Researcher: The target is PqiC, a membrane integrity-associated transporter subunit from Gemmatimonadaceae, and its site consists mostly of loops.

Target sequence: MNMRVRSSCLMVLAALLPLSACFKLSRQSPRLQQFVLSGAPPTSTAEVRAGRTLALRRIDLAAYLAVPAIIIRRGANEVVVSEFHRWGEDLSEGINRVVAANLAGAPSVRAVHVAPWQIGARHDFLVQLHVSRFEGIADSAATQGRIHLLASWDIISPGNGALLMRGTTDERGGSWRVGDYAGLVTELDAALSRMARDIAACVARFPNDSTPPASCGAAAQ

Starting 86-residue minibinder: MVEEIARLLRRLDPRARRRFRRLVRAARREGLPEYLRLLIRAAQREIDDIERAGPSPEALAQLFDDFFDNAEANYRQALAEFRARQ

A model of the two together, with the target as the first chain:
């Protein structure tokens, strides 16, 4: 075999090896993680139930929350996001699903219709959610975070459009390790479940479809 | 069914009337007779309930907007399901 040909092949092969190494190093990037709200366990078919039928309107979500990013609040007016942690679904749809599932599981609730519902469906009440915060809270040096669910919920007469009751949820609880987005999502999911239970408890206090109670217990405004 | 639609149109305000006409026309054009039947029945009931309840002018406008927002969303769903069966 010719020495010049063998030397030329070795030089070509040696040149290709560094290119492969650089290519490998430049291809190592963090994986995108996507999160969905889990919701309540599947509801069983209700037997005969004495509860109310609710219509859950499409939620009114604050504009800055209507994004794929999971929001972390830093201080009073700064929010931060991760390029690598996102909602895996439209957030308003996920919130509606979790709230509807939790409402449907409550003893005071016979059925929940989520918008859009079948034409001609009848409801005892309309429920309108207004979510202004749905986020993690972690100051710059924090290693442990909290959550914030800030929402109001209107109970509305479907017959005449009257506002019958307004409740407020302001939850600043929960504990998650900063950077642990699965833990953050778990805490937010649990906060939605508690809010839904408060709404159902408020519905249970109505003596009839048109007379609001004096208050809705712990969530009363 | 033409007579029922005409009766309903006379009981609607101008904005709601335009939305009802548009939806009826669309359902006829696309060949969705079950949707149209449900729409007419639901509109009849909605108007009857509103007249009985006597809402304020502001609440009345909102009740019609809620009804037609939902009816239009149902139209889109019915049309998509029909086309998926083609």
């Amino acid at each position: 075999m010719n020495m010049r040909v063998r030397s030329s092949c070795l030089m070509v092969l040696a040149a290709l090896l560094p290119l492969s190494a650089c290519f490998k190093l430049s291809r190592q990037s963090p994986r995108l993680q996507q999160f969905v709200l889990s919701g309540a366990p599947p509801t069983s078919t209700a037997e005969v139930r004495a509860g109310r039928t609710l219509a859950l309107r499409r939620i009114d979500l604050a504009a800055y929350l209507a994004v794929p990013a999971i929001i972390i609040r830093r201080g009073a007016n700064e929010v931060v996001v991760s390029e690598f942690h996102r909602w895996g679904e439209d957030l308003s749809e996920g919130i509606n699903r979790v709230v509807a599932a939790n409402l449907a599981g409550a003893p005071s609730v016979r059925a929940v219709h989520v918008a859009p519902w079948q034409i001609g469906a009848r409801h005892d009440f309309l429920v309108q959610l207004h979510v202004s915060r749905f986020e993690g809270i972690a100051d710059s040096a924090a290693t442990q975070g909290r959550i914030h669910l800030l929402a109001s919920w209107d109970i509305i007469s479907p017959g005449n459009g009257a506002l019958l009751m307004r409740g407020t949820t302001d939850e600043r609880g929960g504990s998650w390790r900063v950077g642990d987005y699965a833990g953050l999502v778990t805490e937010l999911d649990a906060a939605l479940s508690r809010m839904a239970r408060d709404i159902a408890a408020c519905v249970a206090r109505f003596p009839n479809d048109s007379t609001p109670p004096a208050s809705c217990g712990a969530a009363a405004q | 069914m033409v007579e029922e639609i005409a009766r309903l149109l006379r009981r609607l305000d101008p904005r709601a009337r335009r939305r009802f006409r548009r939806l009826v026309r669309a359902a006829r054009r696309e060949g969705l007779p079950e949707y149209l039947r449900l729409l007419i029945r639901a509109a009849q009931r909605e108007i009857d309930d509103i007249e009985r309840a006597g809402p304020s002018p502001e609440a009345l406008a909102q009740l019609f907007d809620d009804f037609f927002d939902n009816a239009e969303a149902n139209y889109r769903q019915a049309l998509a399901e029909f086309r998926a069966r083609q």

How do they meet?

Modeller: All structures and binding outcomes here are computed predictions, not measurements. On binder helix 3, Tyr35 and Ala42 rest against target Ile119, Arg45 hydrogen-bonds to target Gly120's backbone, and Asp49 forms a salt bridge with target Arg122. On helix 4, Asp66 pairs with target Arg57, while Asn70 and Asn74 hydrogen-bond to target Trp117's backbone. Binder Ala53, Pro55 and Leu63 gather around target Asn160.

Researcher: Which way does A53K shift affinity?

Modeller: Downward; affinity likely drops. On helix 3, alanine touches target Asn160, whereas lysine meets neighbouring Gly159. The long, positive side chain may suit this loop poorly. The starting design remains our template, the best so far.

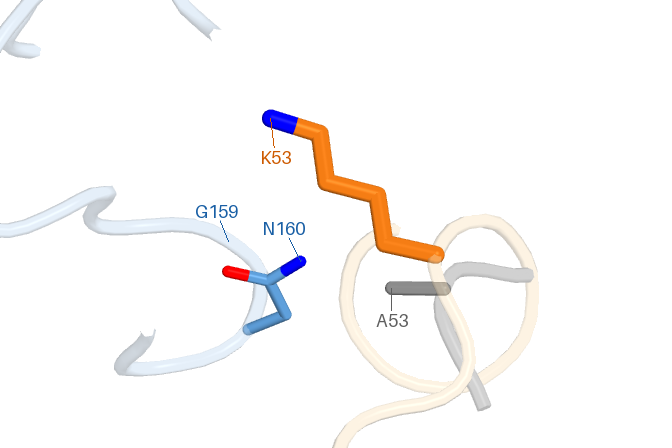
A53K beside target Gly159 and Asn160, with the old side chain gray, the new one orange and target residues blue. Here and below, any dashes link polar atoms that lie close in one sampled model; the text follows the consensus of the predictions, so the two can differ.

Researcher: Any binding penalty from L38E?

Modeller: None predicted, and no bonus, so it is not kept. This helix 3 leucine only grazes target Gln118 and Ile119, and glutamate grazes Ile119. Binder Arg45 stops packing against target Arg122, apparently at little cost.

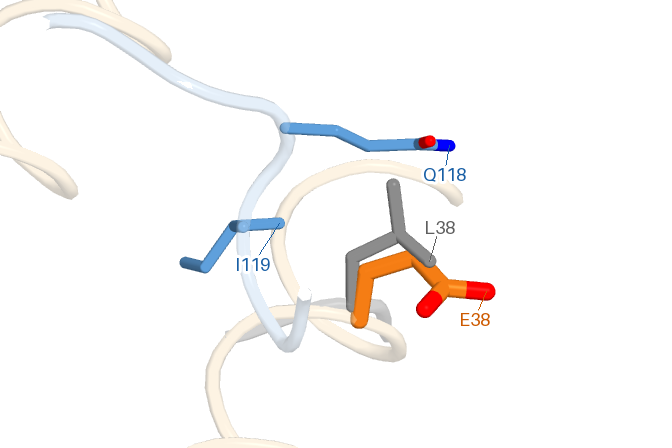
L38E beside target Gln118 and Ile119.

Researcher: Does the A53S variant bind more tightly or more loosely than the template?

Modeller: Neither; it is predicted to bind about as well. Serine keeps the contact with target Asn160 and hydrogen-bonds to Gly159's backbone, perhaps merely replacing a bond to water. Alanine stays.

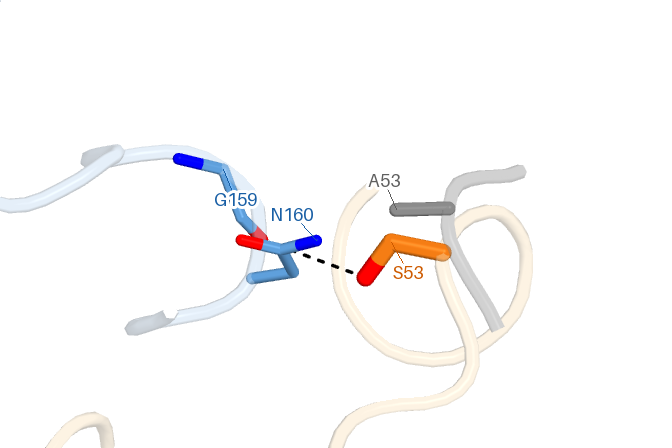
A53S beside target Gly159 and Asn160.

Researcher: In which direction does L38N move affinity?

Modeller: Neither; it is likely unchanged. Asparagine, like leucine, just brushes target Ile119, so there seems little to lose. The template stands.

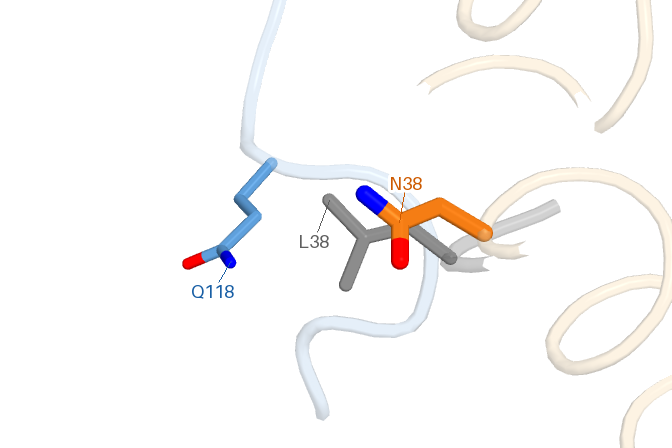
L38N beside target Gln118.

Researcher: Is there a penalty for D49F+L63V+N74E?

Modeller: Yes, a large predicted one, with no reliable bound structure. In the template, these positions supply the salt bridge to target Arg122, packing against Asn160 and Gly161, and a hydrogen bond to Trp117. Disturbing any could matter.

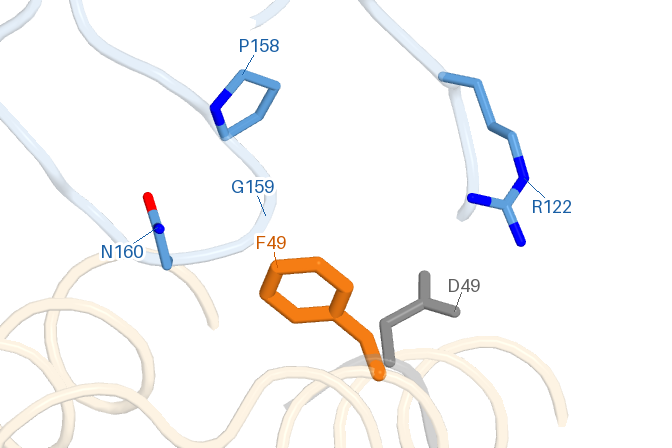
D49F laid onto the template's pose, near target Arg122 and Asn160.

Researcher: Tighter or looser with L63K?

Modeller: Neither, by prediction, so leucine stays. On helix 4, leucine lies against target Asn160 and Gly161. Lysine instead touches target Gly159 and hydrogen-bonds to Pro158's backbone, which may compensate.

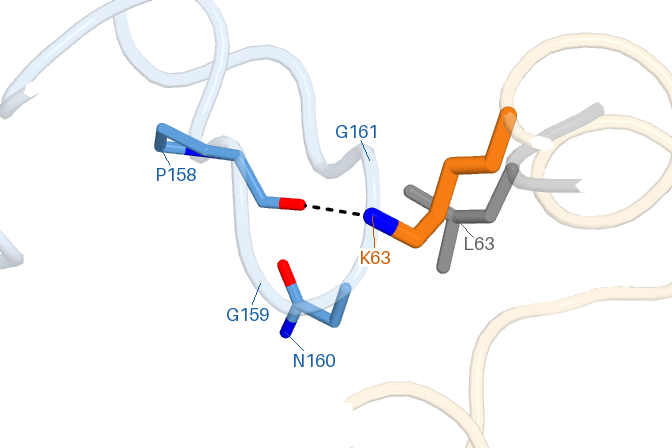
L63K beside target Pro158 through Gly161.

Researcher: Where does Y35R+A53E+L63I take affinity?

Modeller: Likely nowhere, and the template holds. Arginine loses tyrosine's contact with target Ile119, glutamate meets target Gly159 instead of Asn160, and isoleucine still touches Asn160. The effects could be small or could cancel.

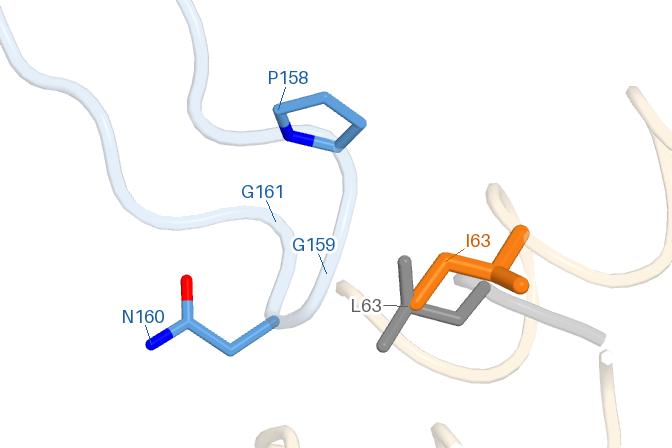
L63I beside target Pro158 through Gly161.

Researcher: Does L63Q cost any binding?

Modeller: Yes, a great deal in the prediction. Leucine's fit against target Asn160 and Gly161 gives way to an uncertain placement of the binder. Polarity alone cannot explain that, since lysine is tolerated, and the contacts leave the cause open.

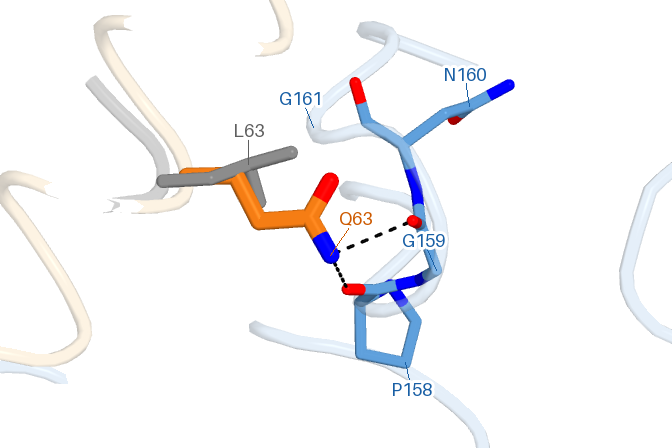
L63Q beside target Pro158 through Gly161.

Researcher: Does A42V+A53Q+L63Q hold more tightly or more loosely?

Modeller: Far more loosely, as modelled, with no dependable pose. Valine might crowd target Ile119 where alanine fits, and the other swaps alter contacts with target Asn160. However, L63Q alone already gives a large drop.

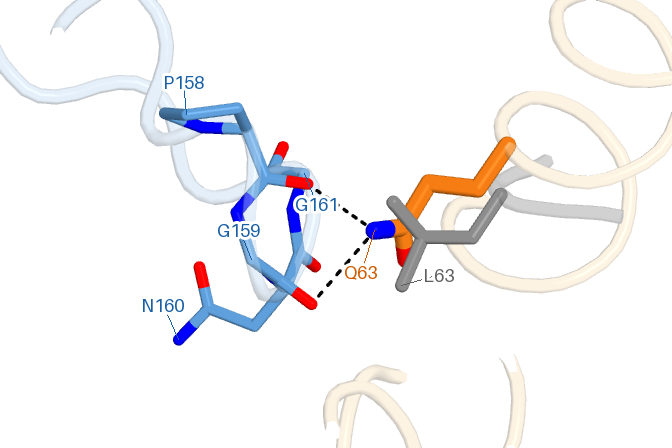
L63Q, from the combined variant, beside target Pro158 through Gly161.

Researcher: Predict the direction for R45K+A59Q+N74D.

Modeller: Downward; affinity likely drops sharply, and no convincing complex emerges. Binder Arg45 and Asn74 normally hydrogen-bond to the target backbone, while Ala59 skims target Asn160. Lysine is shorter than arginine, and aspartate lacks asparagine's donor group. Either might hurt, but no swap is isolated.

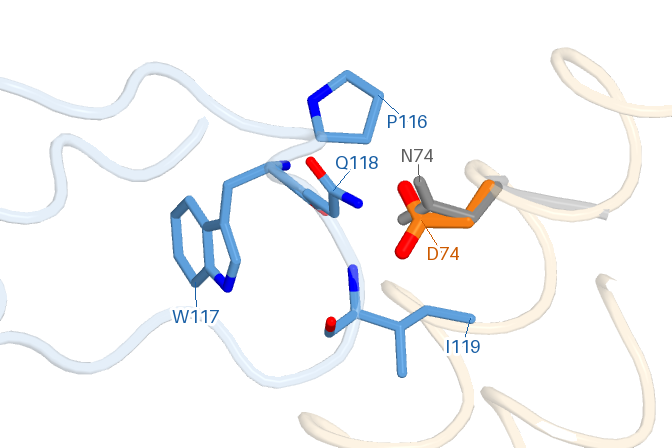
N74D laid onto the template's pose, beside target Pro116 through Ile119.

Researcher: Any binding penalty from N70L?

Modeller: None; it is a predicted bonus, and this becomes the template. Leucine gives up the hydrogen bond to target Trp117, still packs against Pro116 and Trp117, and reaches Ile119. Binder Leu38 settles against target Gln118 and Ile119, and binder Leu39 meets Ile119 as Tyr35 leaves it. Better nonpolar packing plausibly outweighs the lost bond.

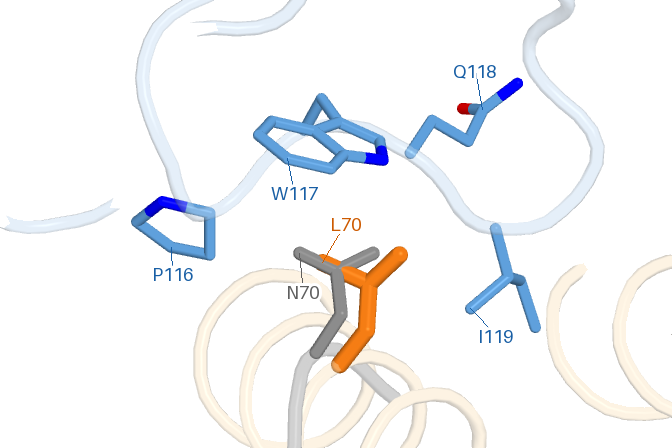
N70L beside target Pro116 through Ile119.

Researcher: Is L38F+R45A+D49T tighter or looser than that template?

Modeller: Much looser by prediction, with no trustworthy pose. These helix 3 swaps remove the side chains bonding to target Gly120 and Arg122 and add bulk by Gln118 and Ile119. Their shares cannot be separated.

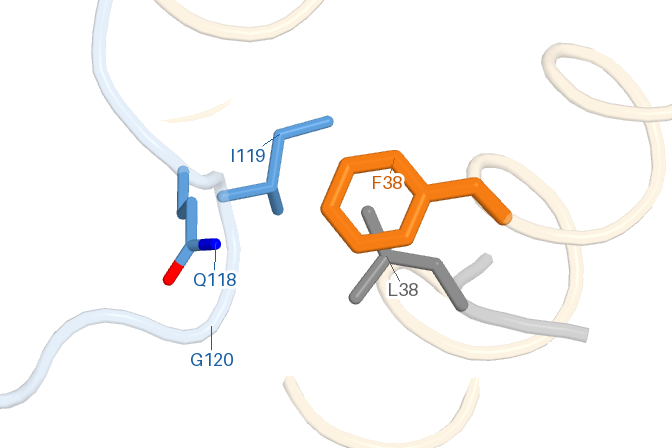
L38F beside target Gln118, Ile119 and Gly120.

Researcher: Which way does Y75F move affinity?

Modeller: Neither way; it is likely unchanged. Neither ring at this helix 4 position makes lasting contact with the target, so the hydroxyl seems unimportant. Tyrosine stays.

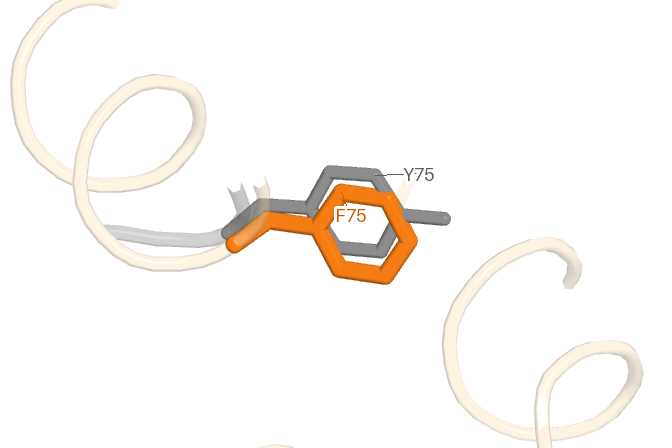
Y75F, with no target residue close enough to draw.

Researcher: Does A53G carry a penalty?

Modeller: No, a predicted bonus, and it joins the template. Alanine's packing against target Asn160 becomes a hydrogen bond from glycine's backbone. Binder Pro55 regains contact with that asparagine, though Leu70 slips off target Ile119. Losing the methyl group may let the end of helix 3 settle against the loop.

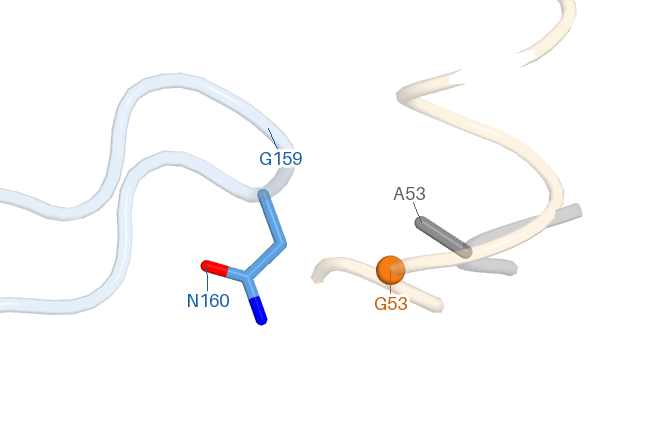
A53G beside target Gly159 and Asn160.

Researcher: Tighter or looser with L39F+A42S+F67W?

Modeller: Far looser, as computed, and the binder's placement is uncertain. In the template, Ala42 and Phe67 press on target Ile119, and Leu39 grazes it. Two larger side chains and a hydroxyl may together spoil that nonpolar pocket.

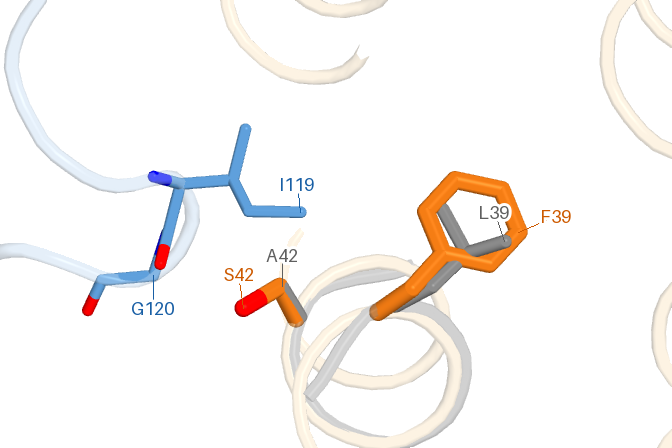
A42S+L39F laid onto the template's pose, beside target Ile119 and Gly120.

Researcher: In which direction does A6E+Y35F+L70N shift affinity?

Modeller: Upward; affinity likely rises, and all three enter the template. Restored Asn70 keeps the packing against target Pro116 and Trp117 and recovers the bond to Trp117's backbone, while binder Ala59 now meets target Gly161. Positions 6, on helix 1, and 35 have no stable target contact before or after. The bond may help, but leucine is favored in the earlier template, so the reversal cannot simply take the credit.

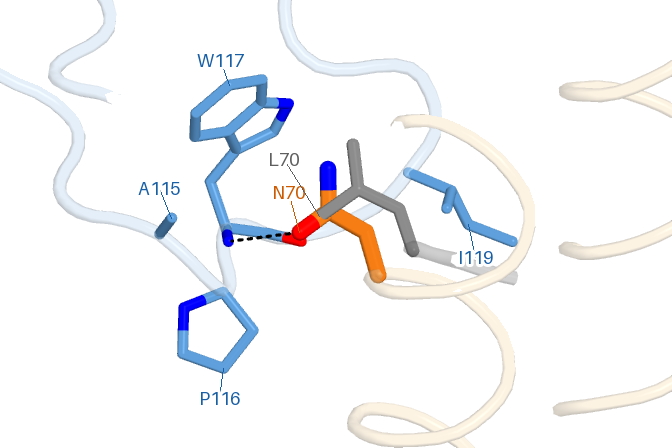
L70N beside target Ala115, Pro116, Trp117 and Ile119.

Researcher: Any penalty from D49L+L63S+N70M?

Modeller: Yes, a heavy predicted one, leaving no credible pose. The swaps remove the charge pairing with target Arg122, shrink the side chain against Asn160 and Gly161, and delete an amide bonding to Trp117. Each could contribute.

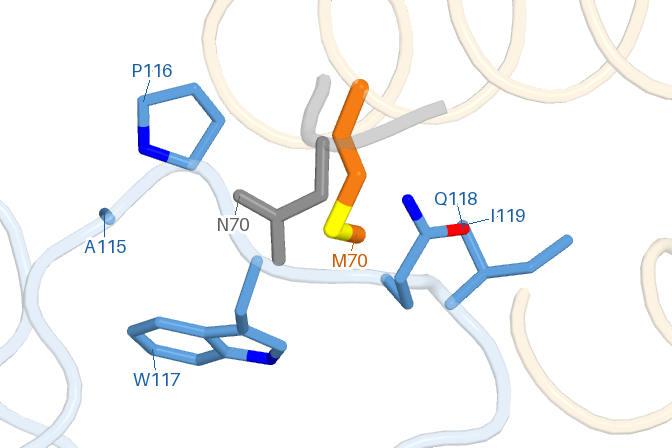
N70M beside target Ala115 through Ile119.

Researcher: Does P55K bind more tightly or more loosely?

Modeller: More loosely, by prediction, so proline stays. In the loop between helices 3 and 4, it rests on target Asn160, whereas lysine finds no lasting partner. Proline's rigidity may also help shape the turn.

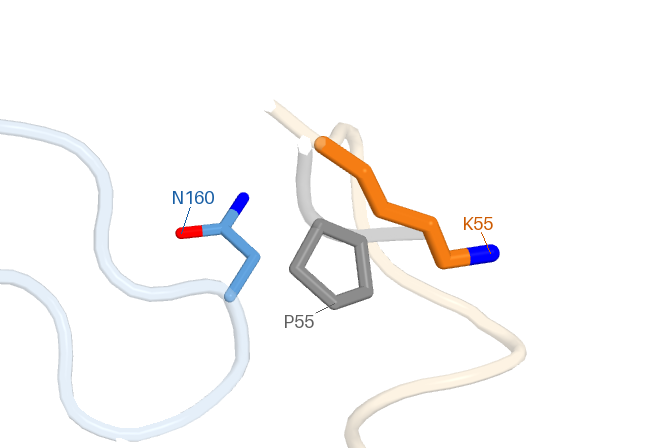
P55K beside target Asn160.

Researcher: Which design is best overall?

Modeller: The one carrying A6E+Y35F+A53G, with a confidently modelled interface and far better predicted binding than the start: MVEEIERLLRRLDPRARRRFRRLVRAARREGLPEFLRLLIRAAQREIDDIERGGPSPEALAQLFDDFFDNAEANYRQALAEFRARQ

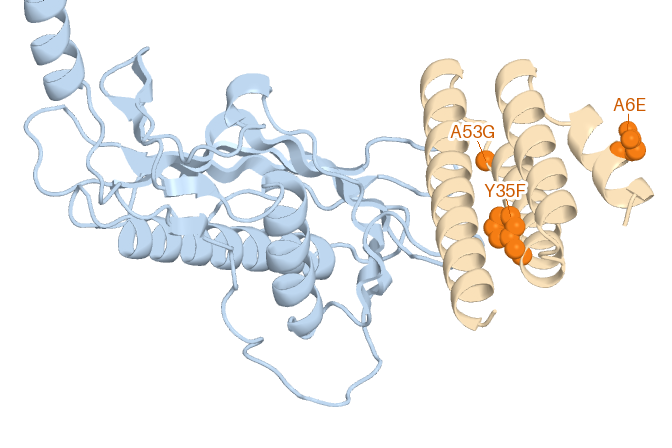
The final complex, with the target pale blue, the binder pale orange and side chains that differ from the start as orange spheres.

Researcher: What does this target want from a binder?

Modeller: The predictions favor a nonpolar pocket for target Ile119, built from binder Leu38, Leu39, Ala42, Phe67 and Ala71, with Ala73 against target Pro116. Around it, they favor side chains that hydrogen-bond to the target's loop backbone: Arg45, Asn74 and Asn70, although leucine also serves at 70. Acidic Asp49 and Asp66 pair with target Arg122 and Arg57.

Near target Asn160 and Gly161, they favor glycine at binder position 53, proline at 55 and leucine at 63, where lysine is tolerated. They disfavor lysine at 53 or 55 and glutamine at 63. Crowding the pocket or replacing the polar anchors also looks costly, though that evidence comes only from combined swaps.